# Side-chain swaps in a minibinder against GemA

An arginine on a helix of the target, the regulatory protein GemA from Planctomycetota, met the starting minibinder in two ways: a phenylalanine rested against it, and a lysine placed a like charge nearby. Nothing was measured in a lab; all structures were predicted, and each effect was judged from a model's score for the interface.

Target sequence: MKNESRAGLNQKQIRLLQMAVRGAGLRGKGFDGRYRLLLAQYKTPAGHNATSCKQLNNSQLTDVLAICESLGWRYPGRPANYFRKKLAETIYGDGSASFAQQWAIGKLAEDLGWGDTQLAGFLRSQTDDEVSYVAALSPSQAHGVIEALKNMFGRAAGKKFKNLKEIQADMEVSRGKETCQVG

Starting binder: MKLLKEILKLVKSFVKKLGKKGHHHKGFDPKELKKFLEAIEKLIDDFKNGKNAQETYEKINKKFPKNKLFRIILTIVYLLLIPFKEEKEQ

Co-folded model of the target and the binder:
């Protein structure tokens, strides 16, 4: 029953799409050429280029919203990259660590002064040599890697940290003492 | 002149936000990304030199049809190149 709605967008989705394309400058008073070209990037089920937003499906809607966001459109009350993050999750699939987890691992590695080789080696040590790239970690593996990195900071500082904010706050105090030596 | 640099800057920023360090295990091959970025530069150059950018766009779209990231980036670049034509119709 609900799978059949994927053949077309409902009225709320159409209004959202129109807000986005107008907000991105693809459509306005007296012009819609770029809007028409955007639609034409998508195929109808019959194989023809789309000429109306009503011919798009939910996946294509997500694409359009992320494109409009990249062109400068902001959905009120949402982060500036909200739809781009949503799109990224569909591209990377459900079996991968979240963007937030990948970002945290990258940031913790950067704070440790690690390059790609050192991080790859650490990832292998934490995953029985199965994974050497952050993007290939499962959510469970990424959680374990994050906790291991947090424990490394805790041992070095003689402290136990609850979250990334505490680690970065502690490093800011330490970095303030050290940054005048960087040169 | 500045348009080309801003488009390439936008593409690189978009790629960074979609996934830090491309990874071939997730269908994100760094070698293919490099080839794609070179193709985007050719599209921009063809448009700048008055060549048939739409034909170049079509060739790129066929070459990378199943990679959703590349399709989105290509669409953004093409939409940024077209505004000069739309303004003439006004």
């Amino acid at each position: 029953m609900k799978n059949e709605s994927r053949a077309g967008l409902n009225q709320k989705q159409i209004r959202l799409l129109q807000m986005a394309v107008r907000g991105a400058g693809l459509r306005g008073k007296g012009f819609d050429g770029r809007y028409r070209l955007l639609l034409a990037q998508y195929k109808t089920p019959a194989g023809h280029n789309a000429t109306s937003c009503k011919q798009l499906n939910n996946s294509q809607l997500t694409d359009v919203l992320a494109i409009c966001e990249s062109l400068g459109w902001r959905y009120p009350g949402r982060p500036a990259n909200y739809f781009r993050k949503k799109l990224a999750e569909t591209i990377y699939g459900d079996g991968s660590a979240s963007f937030a987890q990948q970002w945290a691992i990258g940031k913790l590695a950067e704070d440790l002064g690690w390059g790609d080789t050192q991080l790859a080696g650490f990832l292998r040590s934490q995953t029985d040599d199965e994974v050497s790239y952050v993007a290939a970690l499962s959510p469970s593996q990424a959680h374990g890697v994050i906790e291991a990195l947090k424990n490394m900071f805790g041992r070095a500082a003689g402290k136990k940290f609850k979250n990334l904010k505490e680690i970065q706050a502690d490093m800011e105090v330490s970095r303030g003492k050290e940054t005048c030596q960087v040169g | 002149m500045k348009l080309l640099k801003e488009i390439l800057k936008l593409v690189k920023s978009f790629v960074k936000k979609l996934g830090k360090k491309g990874h071939h295990h997730k269908g994100f091959d760094p070698k293919e990304l490099k080839k794609f970025l070179e193709a985007i530069e050719k599209l921009i150059d063809d448009f700048k030199n008055g060549k048939n950018a739409q034909e170049t766009y079509e060739k790129i779209n066929k070459k990378f049809p199943k990679n959703k990231l590349f399709r989105i980036i290509l669409t953004i670049v093409y939409l940024l190149l077209i505004p000069f034509k739309e303004e003439k119709e006004q």

That arginine was target R84, and its neighbors were F14 and K17 on binder helix 1. Binder helix 4 supplied most of the other contacts, laying I72, T75, I76, L79 and L80 across a nonpolar patch formed by target L26, L38, I67, L71 and L87. Binder K68 made a salt bridge with target D63. Each candidate was built from the best design so far, called the parent sequence, and compared with it.

## 1. L18M/G19W/E86D

These swaps left the prediction about level, and none was kept. Binder L18 had packed on target A88 and made a backbone hydrogen bond to Y92, while methionine packed on both. Binder position 19 had no steady contact as glycine or tryptophan, and the shorter D86 gave up a faint touch on target G33 and R34.

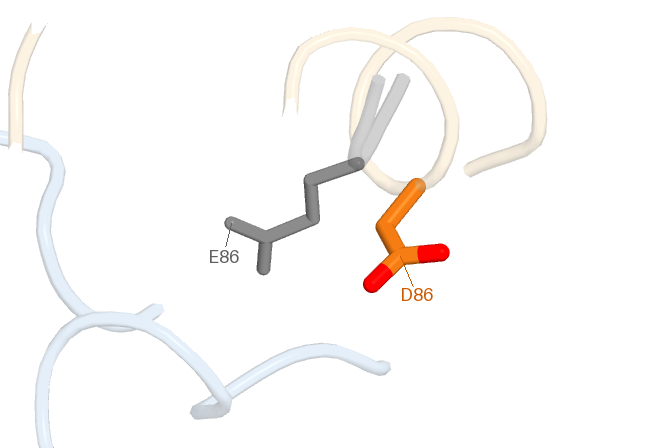
Binder swap E86D, with the old binder overlaid on the new pose and no target residue near enough to draw; close-ups show old side chains in gray, new ones in orange and target residues in blue. Each close-up shows one of several predicted models, with close polar atoms joined by dashes; a bond that most other predictions lack is treated as absent in the text.

## 2. L10S

L10S made no real difference by the score and was set aside. The pose shifted, but neither leucine nor the small, polar serine at this helix 1 position held a steady contact with the target.

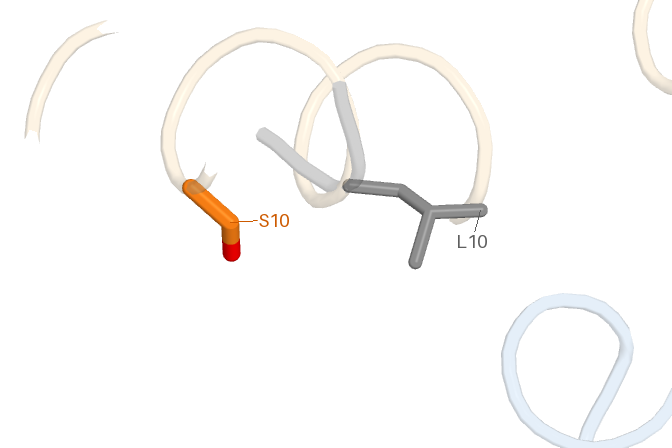
Binder swap L10S, with the old binder laid onto the new pose and no target residue within drawing range.

## 3. K26L/F28K/I76E

This candidate came out behind in the prediction and was dropped. The model could not place it with confidence, so no new contacts could be read. In the parent sequence, loop residue K26 had leaned on target Y92, F28 had no steady partner, and I76 had packed on target I67 and S70. A carboxylate would plausibly be costly on that largely nonpolar surface, although the loop swaps could also have contributed.

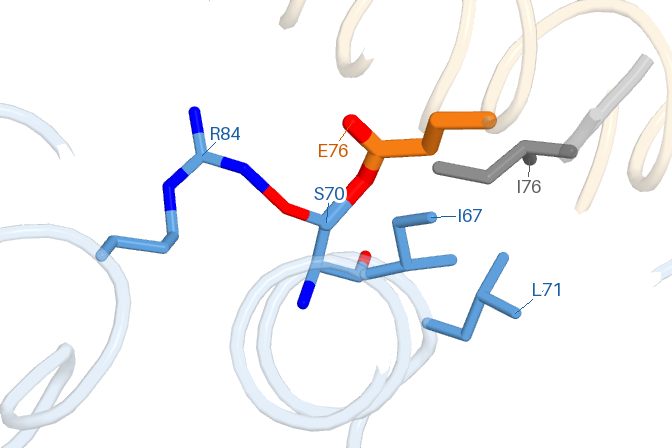
Binder swap I76E with target I67, S70, L71 and R84.

## 4. R71M

With R71M the score held about steady, and the parent sequence stayed. The arginine on binder helix 4 had only grazed target Q41 and Y42, whereas methionine packed on Y42. Flexible nonpolar chains often sit well against aromatic rings, but here the added packing brought no clear advantage.

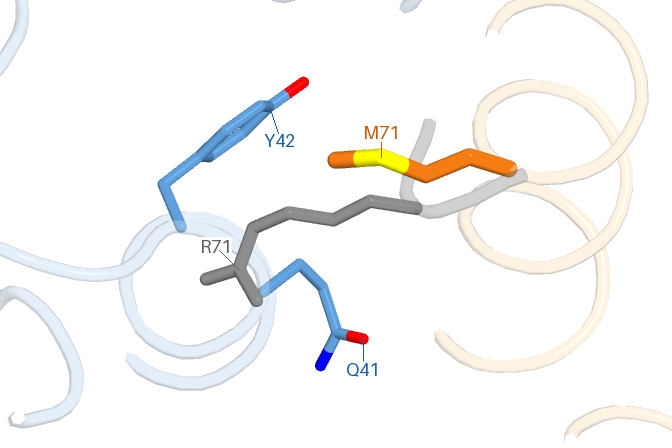
Binder swap R71M beside target Q41 and Y42.

## 5. F14E

F14E was a predicted loss and was discarded. The phenylalanine had packed on target S70 and R84, and with glutamate no reliable pose emerged. An acid might seem a natural partner for arginine, but this single swap suggested that the site needed the ring's broad surface more than an opposite charge.

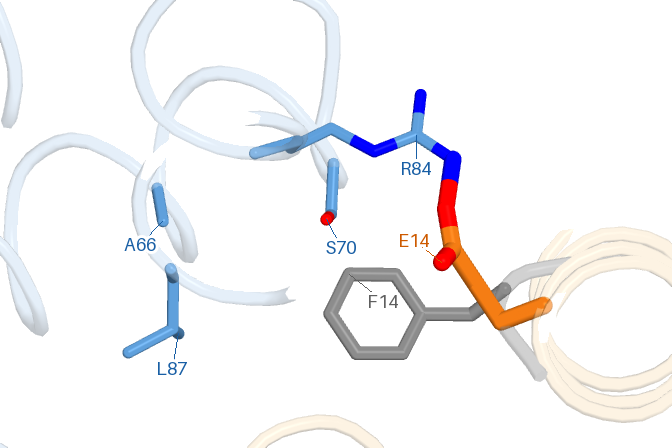
Binder swap F14E among target A66, S70, R84 and L87.

## 6. Y57A

The model rated Y57A about equal to the parent sequence, which was retained. Y57, on binder helix 3, had both packed on and hydrogen-bonded to target Q41, and alanine did neither. Those contacts appeared dispensable, perhaps because binder Y78 settled on target L37 in the shifted pose.

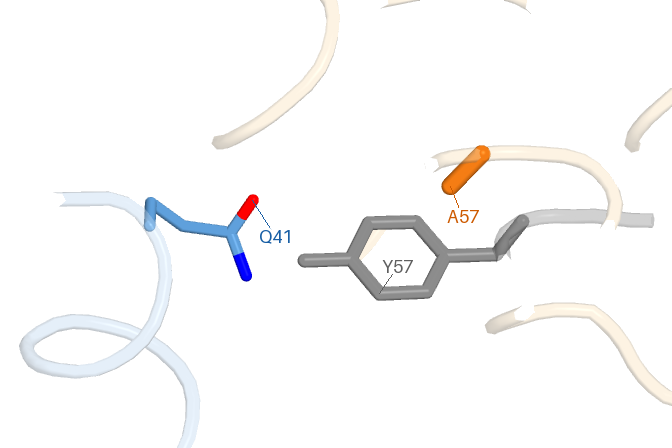
Binder swap Y57A opposite target Q41.

## 7. G19A/F28I/L69Y

By the model, this combination was less likely to bind, and it was not kept. Binder G19 and F28 had made no steady target contact, and L69 had only brushed target I91. The candidate had no dependable pose, so the contacts did not explain the loss. Crowding by the tyrosine or a disturbance of the binder's own fold were both possible.

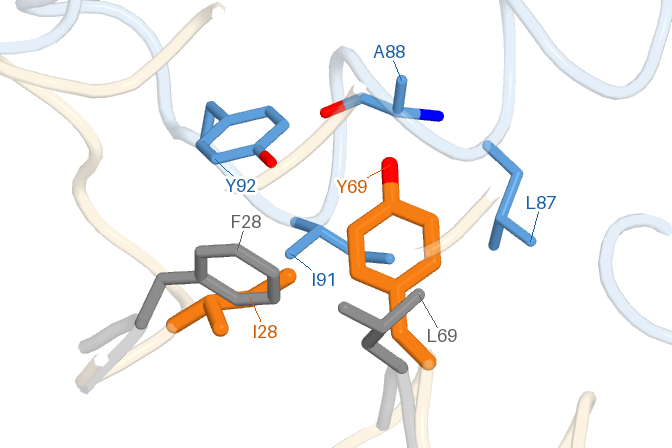
Binder swaps L69Y and F28I, laid onto the earlier design's pose, with target L87, A88, I91 and Y92.

## 8. I82V

I82V brought neither gain nor loss in the prediction, so isoleucine stayed. It had packed on target R34 and L37, while the smaller valine scarcely reached L37. Binder Y78 and L79 took up packing on L37 as the pose moved, which may have compensated.

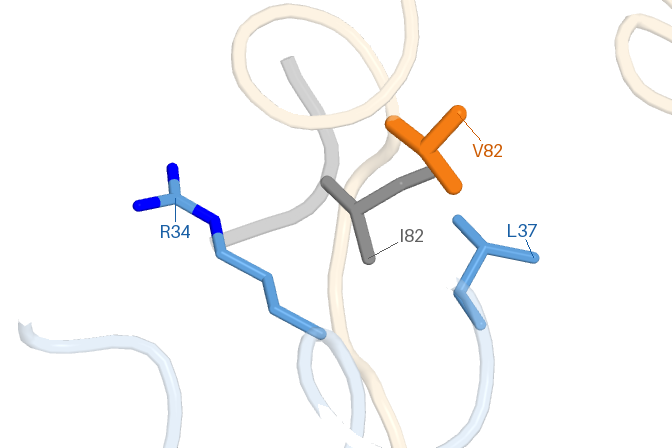
Binder swap I82V near target R34 and L37.

## 9. K17L

The K17L candidate was predicted to bind more tightly and became the parent sequence. Lysine had held a positive charge close to target R84; leucine instead packed on target N81, R84 and K85. The swap probably both removed a repulsion and gave the hydrocarbon stems of those basic residues a nonpolar partner. In the shifted pose, binder F14 also reached target L87 and Y78 reached L37, while binder Y57 left Q41.

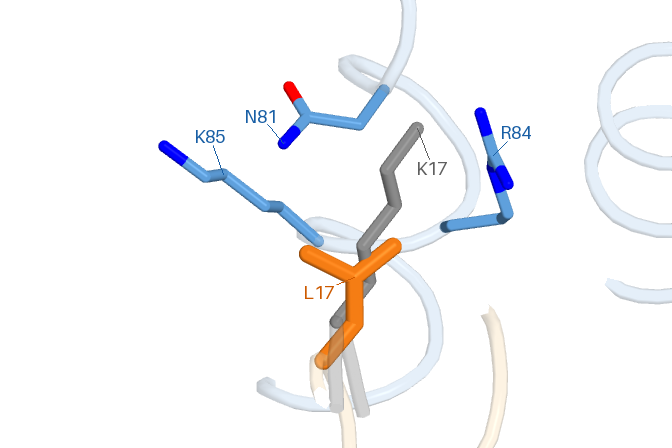
Binder swap K17L with target N81, R84 and K85, the old binder laid onto the new pose.

## 10. K21L/H25R/T75I

Together these swaps were superior by the score, and all were carried forward. Binder K21 had lacked a steady contact, but leucine, one helical turn from L17, packed on target K85. On helix 4, isoleucine kept the threonine's contact with target I67 and added Q41. In the loop, R25 lost the histidine's slight touch on target A135. Added nonpolar packing was a plausible cause, though no swap could be credited alone.

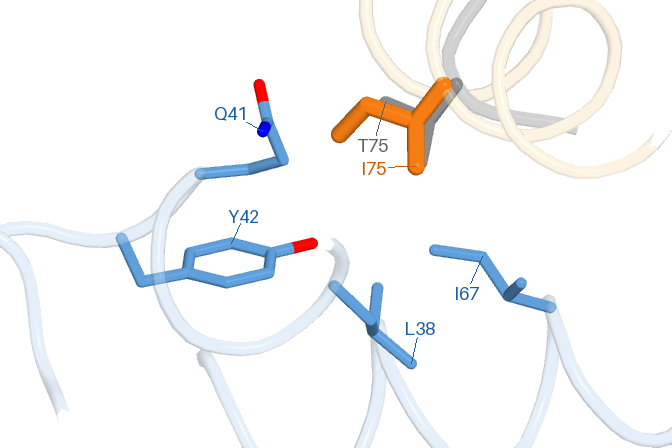
Binder swap T75I with target L38, Q41, Y42 and I67.

## 11. L18I/Y57F/P83M

This set gave a predicted gain and formed the new parent sequence. Binder I18 packed on target A88 and Y92 as leucine had. F57 lacked the hydroxyl for a hydrogen bond to target Q41 but still packed there. Binder P83 had by then only skimmed target R34, whereas methionine lay against it, and binder E86 gained a salt bridge to the same arginine. That pairing may have outweighed the loss of backbone hydrogen bonds to R34, but the swaps were not tested separately.

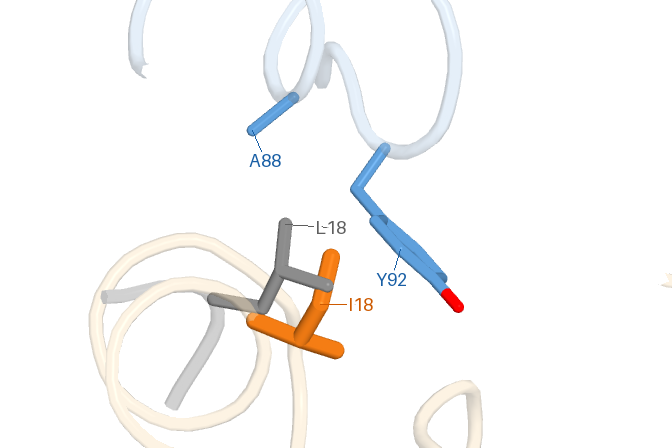
Binder swap L18I against target A88 and Y92.

## 12. L10F

L10F came out ahead in the prediction and joined the parent sequence. Leucine had lightly touched target S70, and phenylalanine had no steady target contact, so direct packing did not explain the gain. Farther along helix 1, binder L17 gained contact with target N81, and I18 and L21 with R84, while I18 left Y92. The ring may have helped indirectly by adjusting how the helix sat.

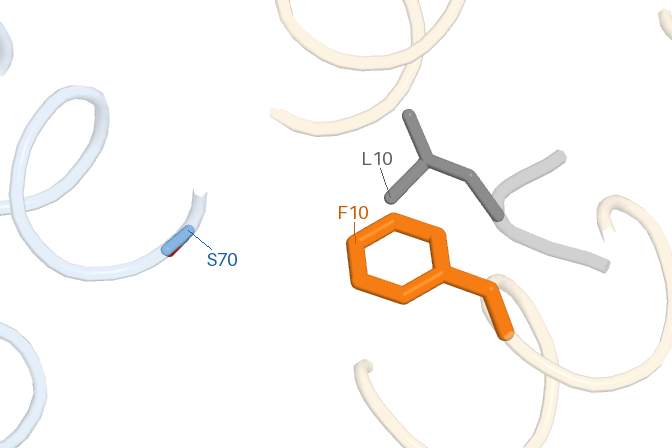
Binder swap L10F with target S70.

## 13. G22S

The prediction was essentially unchanged by G22S, which was not adopted. Glycine on binder helix 1 had made only glancing contact with target A88, Y92 and S96, while serine packed on A88 and Y92. Binder I18 regained Y92, but L17 lost target N81, possibly an even trade.

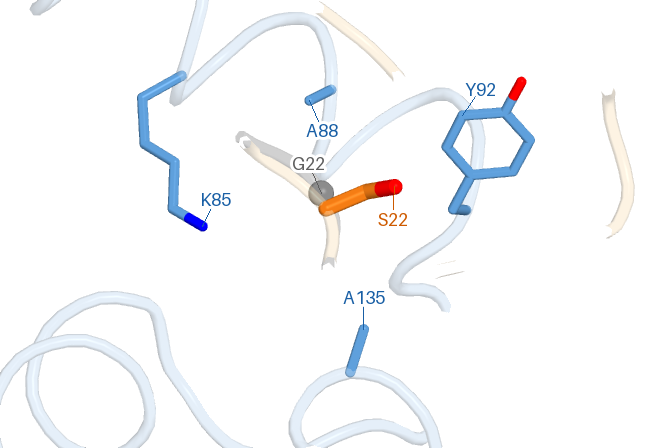
Binder swap G22S with target K85, A88, Y92 and A135, the old binder overlaid on the new pose.

## 14. K26Y

K26Y scored on a par with the parent sequence and was left out. The lysine now packed on target Y133, and tyrosine found no steady partner. Binder N67 hydrogen-bonded to Y133 instead, and H24 packed on target A135, suggesting that this edge of the interface could exchange contacts at little cost.

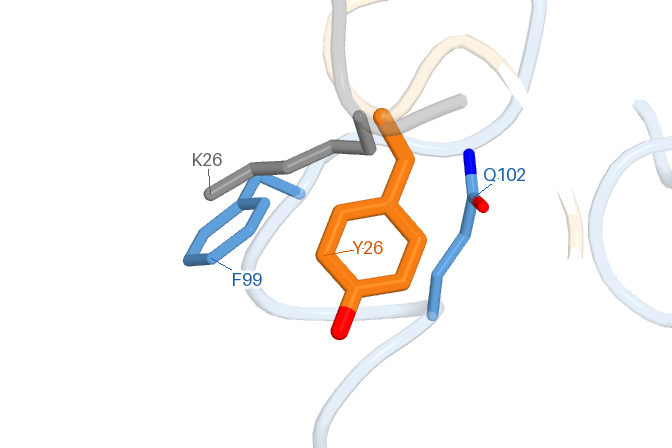
Binder swap K26Y with target F99 and Q102, the old binder laid onto the new pose.

## 15. I7L/G22S/N61M

The model saw no clear change from these swaps, and the parent sequence stood. Binder position 7 had no steady target contact with either side chain, and position 61 only brushed target Q41 as asparagine or methionine. Binder S22 again packed on target A88 and Y92, with the same trade at I18 and L17 as when it was tried alone.

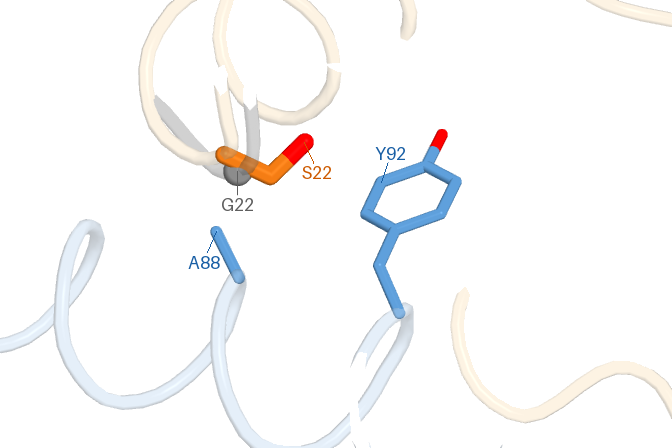
Binder swap G22S beside target A88 and Y92.

## 16. F14L/K26I/N61M

This candidate was predicted to bind more weakly and was dropped. Binder F14 had packed on target R84, but leucine held no steady contact, and binder I18 lost R84 too. I26 exchanged target Y133 for Y92 and V134, while M61 remained marginal at Q41. Binder K68 also lost a hydrogen bond to target T90. Given the F14E result, removal of the ring was the likeliest cause, although it was not isolated here.

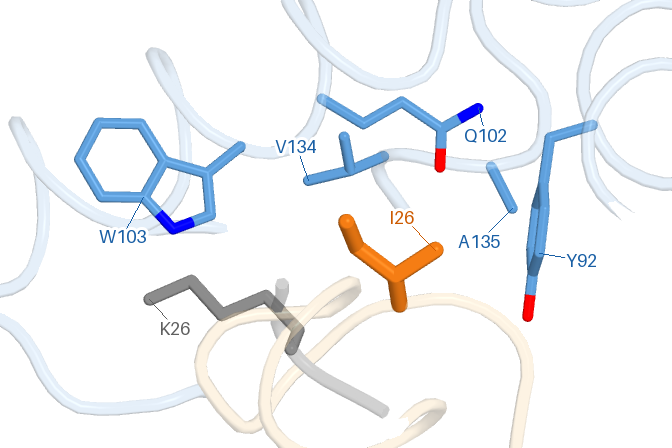
Binder swap K26I with target Y92, Q102, W103, V134 and A135, the old binder overlaid on the new pose.

## 17. I76V

I76V was inferior by the score, so isoleucine was retained. Valine still packed on target I67 and also met S70, but the pose shifted: binder L17 lost target N81, and I18 lost R84 and A88. New contacts, including binder L21 on target A88, did not make up the difference. The extra carbon of isoleucine may have seated helix 4 so that helix 1 could also fit.

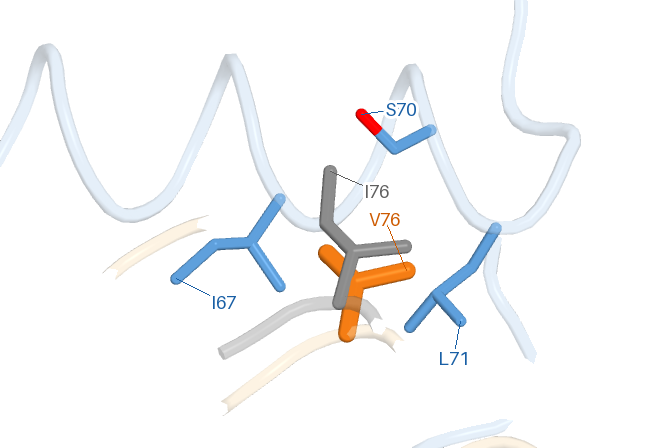
Binder swap I76V with target I67, S70 and L71.

## What the predictions favored

The best design was candidate 12, carrying L10F/K17L/L18I/K21L/H25R/Y57F/T75I/P83M. It came out far ahead of the start in the prediction, with a confidently modelled interface.

Final binder: MKLLKEILKFVKSFVKLIGKLGHHRKGFDPKELKKFLEAIEKLIDDFKNGKNAQETFEKINKKFPKNKLFRIILIIVYLLLIMFKEEKEQ

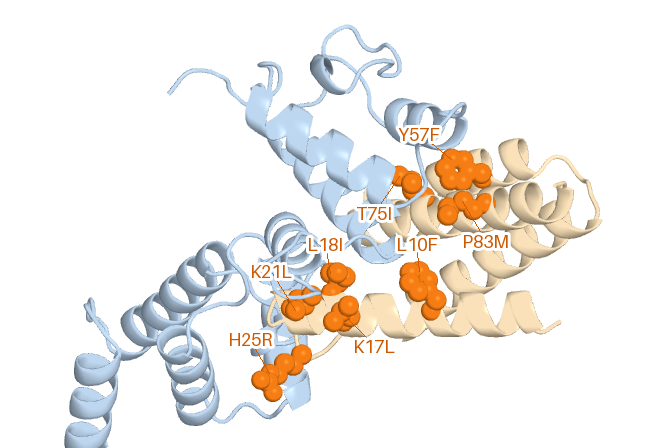
The whole final complex, with the target in pale blue, the binder in pale orange and side chains that differ from the start as orange spheres.

Around target N81, R84, K85 and A88, the predictions favored a nonpolar face on binder helix 1: an aromatic ring at 14, leucine at 17, and aliphatic chains at 18 and 21. Phenylalanine at binder position 10 helped without a steady contact of its own.

The preferred helix 4 covered target I67, L87, L26 and L71 with I72, I76, L79 and L80, and met target Q41 with I75. Charged partners flanked this patch, with binder K68 at target D63 and binder E86, alongside M83, at target R34. Of these helix 4 positions, only 76 was swapped alone, and it favored isoleucine over valine. Binder positions 22, 26, 57, 71 and 82 each tolerated a swap with little predicted effect.

The changes to avoid, by the model, were a positive charge at binder position 17, loss of the ring at 14, and a smaller or, less certainly, acidic side chain at 76.